The starting design is a 91-residue helical minibinder that rests its second and third helices on a hydrophobic patch of its target, an outer membrane protein beta-barrel domain-containing protein from Cytophagales. No experiment backs the structures or binding outcomes here, which are all computed.

Target: MKKLIFSLLLSAAGLASVQAQSNTLLVYGTVNYTTTKVDGTTGNTFSLSPGVGYQWNDNWTGGLNFSVGNAKTGLDKTSSFSVGPFIRYTQPLAGVFAIYGQLNTNYLSGKVANVNYNGFGATLFPAIGVNLKNSFALNFSFGSINFSSQKFDGSSSNATTFGIAFGSGASFGISKNFGLGK

Starting binder: SPEDDAADEALRQLIISLLEQFAAAPGDEEKRGIISFILPLLFLKHSIRELKKTGDVEGAATIFIELMFGFRRFQQGDMEALDELRRTLRR

This is the structural model for those sequences.
Amino acid sequence: MKKLIFSLLLSAAGLASVQAQSNTLLVYGTVNYTTTKVDGTTGNTFSLSPGVGYQWNDNWTGGLNFSVGNAKTGLDKTSSFSVGPFIRYTQPLAGVFAIYGQLNTNYLSGKVANVNYNGFGATLFPAIGVNLKNSFALNFSFGSINFSSQKFDGSSSNATTFGIAFGSGASFGISKNFGLGK
Amino acid sequence: SPEDDAADEALRQLIISLLEQFAAAPGDEEKRGIISFILPLLFLKHSIRELKKTGDVEGAATIFIELMFGFRRFQQGDMEALDELRRTLRR
């Protein structure tokens, strides 16, 4: 069963016109800006999430992901930073399309209402890539599974969160792969 | 091509599996969550179909992008996005 599935996936990968992806440096980034208004209170969220990785074949990429963000709701402010490794499995599809899953594992730090925190998080998410000319691509994530465990300064215990984000966690991004030769 | 047929079948099977999970889900929140995974995959399948029918790579990519942005607007409560999704899918 498993070998048959891998054979089918490898055969499909041979049709994707993204052959320049093997042995490449991946650089990507996403920007998210969201405004909400609840009962006359405006909330704003901004994040910038770059990443860099090495794609050693058509299916696997590994590297580092980063995120910086802030949010304000009324007088409440947050800031956030994360960094950590990622691993991505890509299944090329027909033409310029691909689907992938990515796992990020991150150190987390930030501030909520002037209280600092730090901790660990993990995020697993699916995405669809649309390959453009010159190894540029658009990336559309849709959902995620999230875990975090973080300690606020002055607390004796961690705040632990596990959840699934549907749709509202979607992000749009741009990426480019750079050839590294042999 | 055989490779394209295999990829199409894998995507179809994934969508069927998600539809089975949708039918088995006990509540509306779970169902809405699962549909939010299903719709991007259906938009992808539609866009690949348009690519194969027309050979127009830029056109197919544009259709997919429009569907994804329309879906995000719909999820955020913009009900006019639903009409735009229908028009895009009918192209």

On binder helix 2, Phe37, Pro40 and Leu41 gather around target Phe142, while Leu44, Ser47 and Ile48 cover target Phe97. On helix 3, Phe64, Ile65, Met68 and Phe69 surround target Phe140. Every substitution below is in the binder and is made on the reference, the best design up to that point.

The first variant changes Ile65 to Met, where the isoleucine lies against target Leu138 and Phe140. Predicted affinity falls. Methionine keeps both partners, and binder Glu58 even gains a salt bridge to target Lys133, so the contacts don't explain the drop. A stiff, branched side chain may suit this spot better than a flexible one.

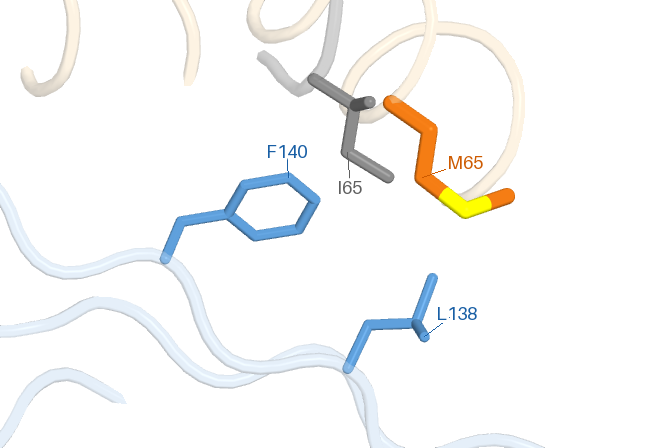
Ile65 to Met beside target Leu138 and Phe140, with the old side chain gray, the new one orange and target residues blue. Throughout, dashed lines are the polar contacts of just the one model drawn; a bond that most other predictions lack is treated as absent in the text.

Phe69 to Asp replaces a ring that sits against target Phe140 and Phe172. The variant is a poorer predicted binder. Aspartate loses both partners and only grazes target Met1 and Lys2, and a short, charged group is probably a poor substitute in an aromatic cluster.

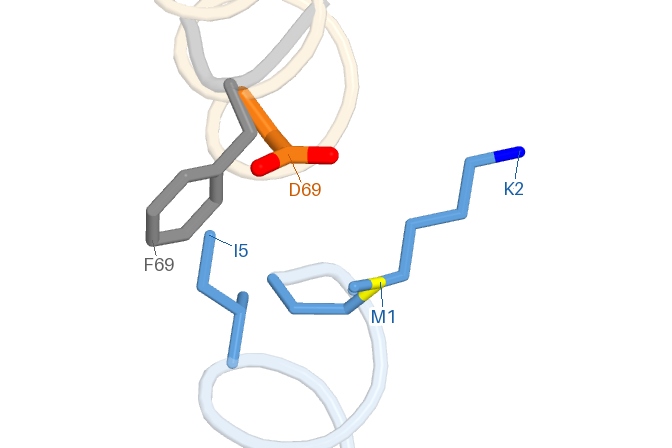
Phe69 to Asp near target Met1, Lys2 and Ile5, with the old binder overlaid on the new pose.

Next come Asp56 to Ser, in a loop with no stable target contact, and Val57 to Asp, at a position touching target Val96. The pair is computed to be favorable and becomes the reference. Asp57 still touches Val96, Ser56 stays clear, and binder Leu51 now meets target Ala94. Serine and aspartate often stabilize the beginning of a helix, which may help helix 3, though neither substitution is tested alone.

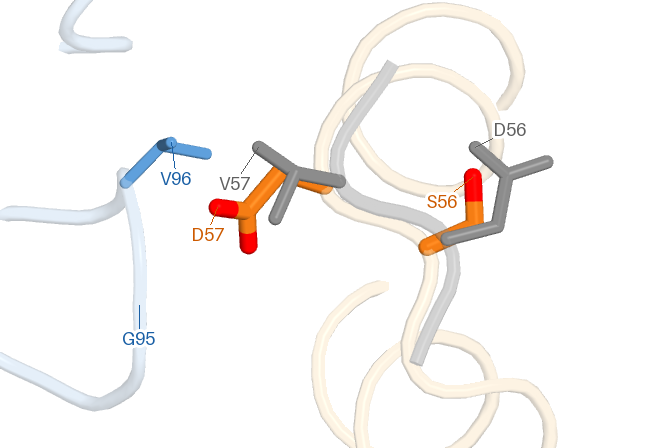
Val57 to Asp and Asp56 to Ser near target Gly95 and Val96.

Pro26 to Glu, Glu30 to Val and Arg90 to Tyr alter a loop, helix 2 and helix 4, all at positions without lasting target contact. This variant is more likely to bind, by the model, and all three are carried forward. The new residues also stay off the target. Binder Ser36 picks up target Gly167 and binder Arg72 slips off target Phe172, but these shifts offer no clear explanation.

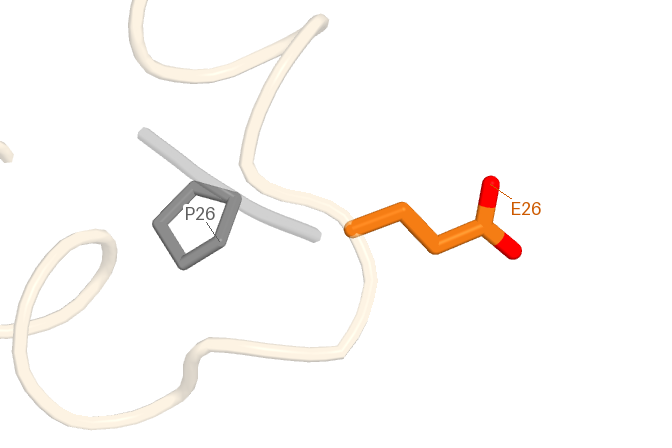
Pro26 to Glu, with the old binder overlaid on the new pose and no target residue near enough to draw.

Another variant combines Phe37 to Val, Ile65 to Ser and Gln75 to Thr. Phe37 rests on target Phe142 and Phe166, Ile65 rests on target Leu138, and Gln75 brushes target Gly167. Predicted affinity falls sharply. Val37 keeps its partners and Thr75 settles against target Gly167 and Gly169, but Ser65 hardly reaches Leu138. Binder Leu41 and Phe69 also lose target Phe142 and Phe140, respectively. Shrinking two hydrophobic side chains at once probably loosens both helices' fit.

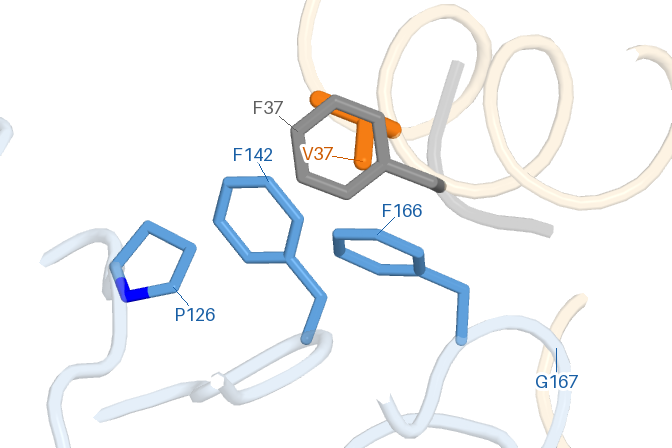
Phe37 to Val among target Pro126, Phe142, Phe166 and Gly167.

Arg72 to Tyr acts on a helix 3 residue that only skims target Ala170 and Ser171. The result is a better predicted binder and the new reference. Tyrosine lies across target Phe140 and the stretch from Gly169 to Phe172, hydrogen bonding to the backbone of Ser171. Binder Gln75 also gains contact with target Ser168 and a hydrogen bond to the Gly169 backbone. Tyrosine likely suits this spot because its ring extends the aromatic cluster while it can also pair with exposed backbone.

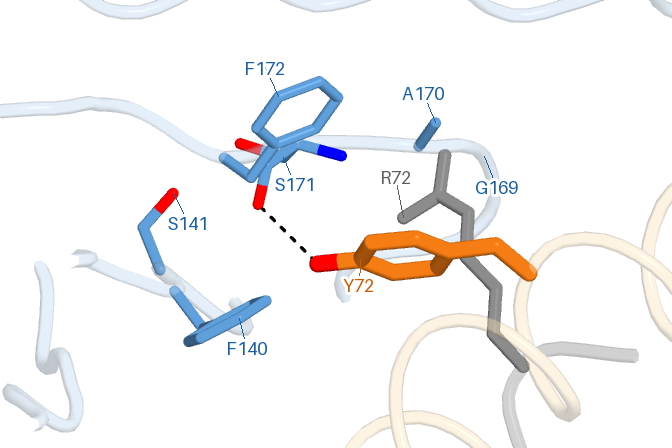
Arg72 to Tyr with target Phe140, Ser141 and Gly169 through Phe172.

Met68 to Leu and Tyr72 to Ser change a residue touching target Phe140 and the tyrosine just introduced beside it. Together they are computed to be unfavorable. Leu68 keeps Phe140, whereas Ser72 loses the hydrogen bond and only brushes target Ala170. Binder Ile65 also trades target Leu138 for Phe6. Losing the ring is the likeliest cause, although the leucine may contribute.

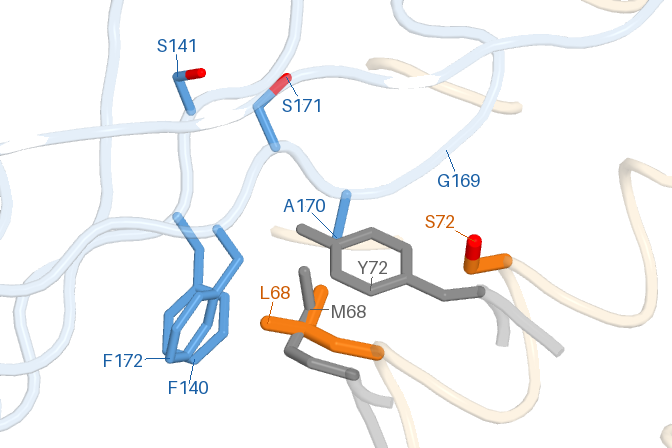
Tyr72 to Ser and Met68 to Leu near target Phe140, Ser171 and Phe172.

The next set is Glu58 to Tyr, Phe64 to Val and Met68 to Ala. Glu58 grazes target Ala13, Phe64 spans target Phe97, Ile128, Val130 and Phe140, and Met68 leans on Phe140. By the model, this variant is far less likely to bind. Tyr58 reaches target Lys133 and Ala68 still touches Phe140, but Val64 retains only Phe97. Binder Phe69 and Tyr72 also come off Phe140, suggesting that the two smaller residues hollow out the center of the interface.

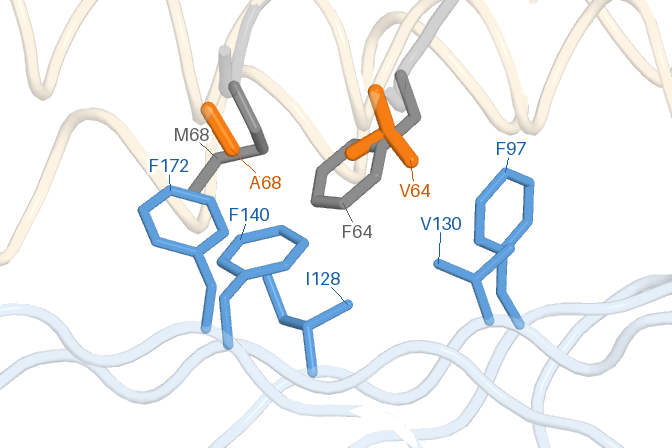
Phe64 to Val and Met68 to Ala among target Phe97, Ile128, Val130, Phe140 and Phe172.

Ile34 to Val removes one carbon from a helix 2 side chain touching target Phe166. Predicted affinity is essentially unchanged, and the reference keeps isoleucine. Valine only just reaches Phe166, so this peripheral contact seems to contribute little.

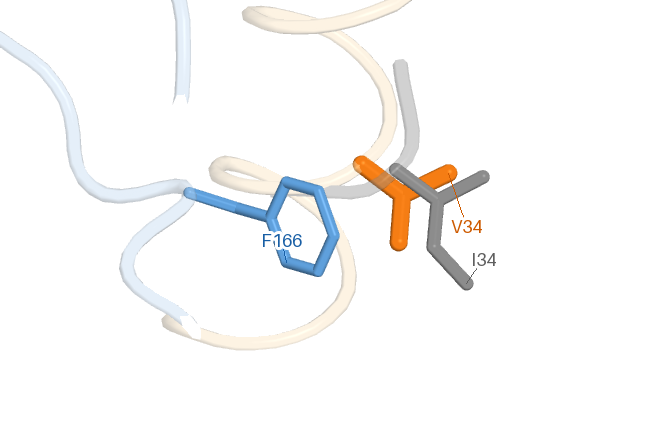
Ile34 to Val beside target Phe166.

Phe37 to Tyr, Phe64 to Ile and Gln76 to Ser arrive together. Phe37 sits on target Phe142, Phe64 bridges from target Phe97 to Phe140, and Gln76 lightly touches target Tyr33, Thr35 and Gly169. This is a poorer predicted binder. Tyr37 moves to target Phe166, Ser76 has no stable contact, and Ile64 holds only Phe97, as valine does. Binder Tyr72 also loses target Phe172. A branched aliphatic residue apparently lacks the reach needed at 64, though the other substitutions may share the cost.

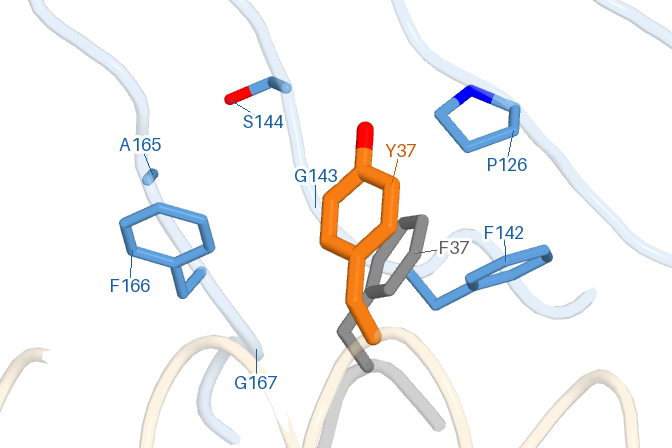
Phe37 to Tyr near target Pro126, Phe142, Gly143 and Phe166.

With Glu58 to Val and Phe69 to Val, the residues replaced are one that skims target Ala13 and one that meets target Phe140 and Phe172. Predicted affinity falls. Neither valine holds on to the target, binder Tyr72 loses Phe140, and binder Gln75 loses its backbone hydrogen bond. Being hydrophobic is probably not enough at 69, where the large ring may also support its neighbors.

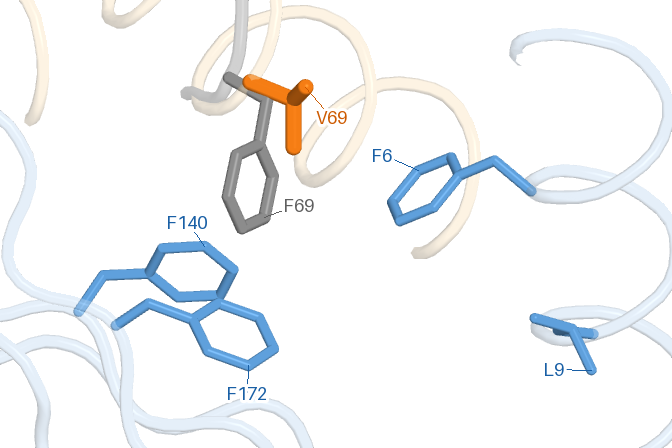
Phe69 to Val near target Phe6, Leu9, Phe140 and Phe172.

Lys52 to Val, Asp57 to Trp and Phe69 to Arg affect a light contact with target Ala94, a contact with target Val96, and the ring against target Phe140 and Phe172. The combination is computed to be strongly unfavorable. The binder can no longer be placed reliably, so there are no new contacts to interpret. Bulk at 57 or a charge in the aromatic cluster could each be responsible.

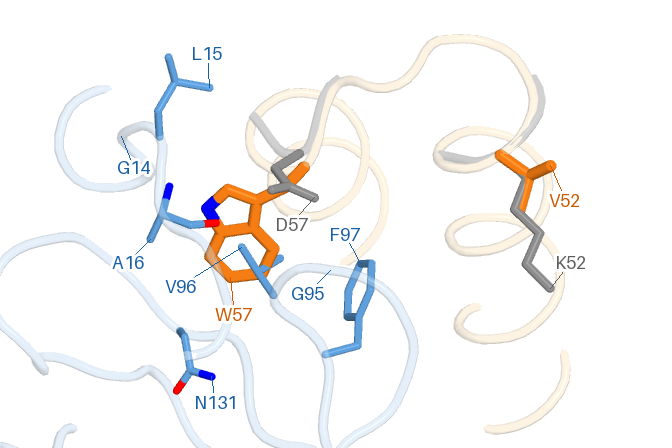
Asp57 to Trp and Lys52 to Val near target Gly95, Val96 and Phe97, with the variant overlaid on the earlier design's pose.

Phe37 to Leu is paired with Ala61 to Val. The phenylalanine contacts target Phe142, and the alanine sits just within reach of target Val96, Phe97 and Val130. The variant is a much poorer predicted binder. Leu37 touches Phe142 and target Phe166, and Val61 presses on Val130, yet binder Ile34, Leu51 and Tyr72 lose target Phe166, Ala94 and Phe172, respectively. The extra bulk at 61 or the missing ring at 37 may shift how the helices sit.

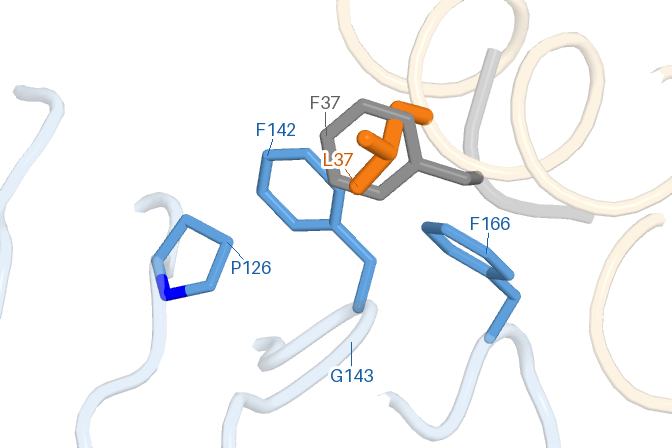
Phe37 to Leu among target Pro126, Phe142, Gly143 and Phe166.

Ile34 to Met, Glu58 to Tyr and Phe69 to Asn replace residues that touch target Phe166, graze target Ala13, and meet target Phe140 and Phe172, in that order. The model rates this variant less likely to bind. None of the new side chains stays in contact, and binder Tyr72 loses Phe140, Phe172 and its hydrogen bond to target Ser171. That fits the idea that Phe69 helps hold the tyrosine in place.

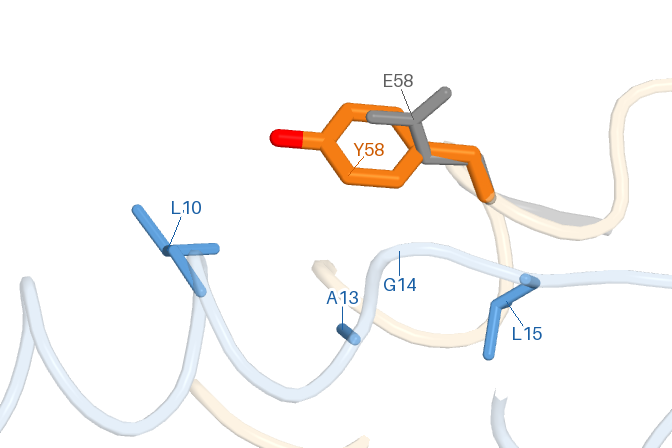
Glu58 to Tyr near target Leu10, Ala13, Gly14 and Leu15.

Phe37 to Ala, Glu66 to Leu and Phe69 to Tyr alter the ring on target Phe142, a faint contact with target Leu10, and the ring on target Phe140 and Phe172. Predicted affinity drops steeply. Ala37 touches target Phe166 instead, Leu66 has no lasting partner, and Tyr69 merely brushes target Ile5. Even tyrosine does not reproduce the contacts of Phe69 here, perhaps because its hydroxyl fits poorly, though removing the ring at 37 could also disturb the pose.

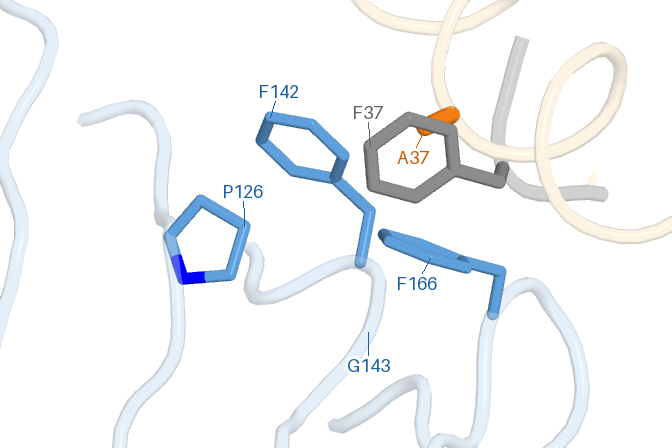
Phe37 to Ala among target Pro126, Phe142, Gly143 and Phe166.

The best design overall carries Pro26 to Glu, Glu30 to Val, Asp56 to Ser, Val57 to Asp, Arg72 to Tyr and Arg90 to Tyr. It is a far better predicted binder than the start, with a confidently modelled interface.

Final binder: SPEDDAADEALRQLIISLLEQFAAAEGDEVKRGIISFILPLLFLKHSIRELKKTGSDEGAATIFIELMFGFYRFQQGDMEALDELRRTLYR

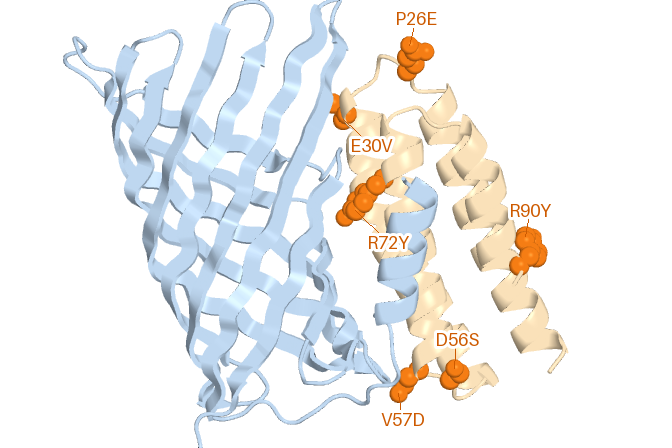
The whole final complex, with the target pale blue, the binder pale orange and side chains that differ from the start as orange spheres.

Against this target, the predictions favor broad hydrophobic coverage of its exposed phenylalanines. Binder Phe64 spans target Phe97 to Phe140, Phe69 joins target Phe140 and Phe172, and Phe37 covers target Phe142. Every variant replacing one of these rings fares worse, although only Phe69 is changed alone. At 72 the predictions favor tyrosine, which combines ring contact with a backbone hydrogen bond. Binder Ile65 is preferred over methionine, Met68 adds cover on target Phe140, and Leu44 and Ile48, never varied, cover target Leu93 and Phe97.

The edges appear more tolerant, accepting valine at 34 and, alongside Ser56, aspartate at 57. The predictions argue against shrinking the central hydrophobic side chains, putting polar or charged groups at 69, and, more tentatively, adding bulk at 57 or 61.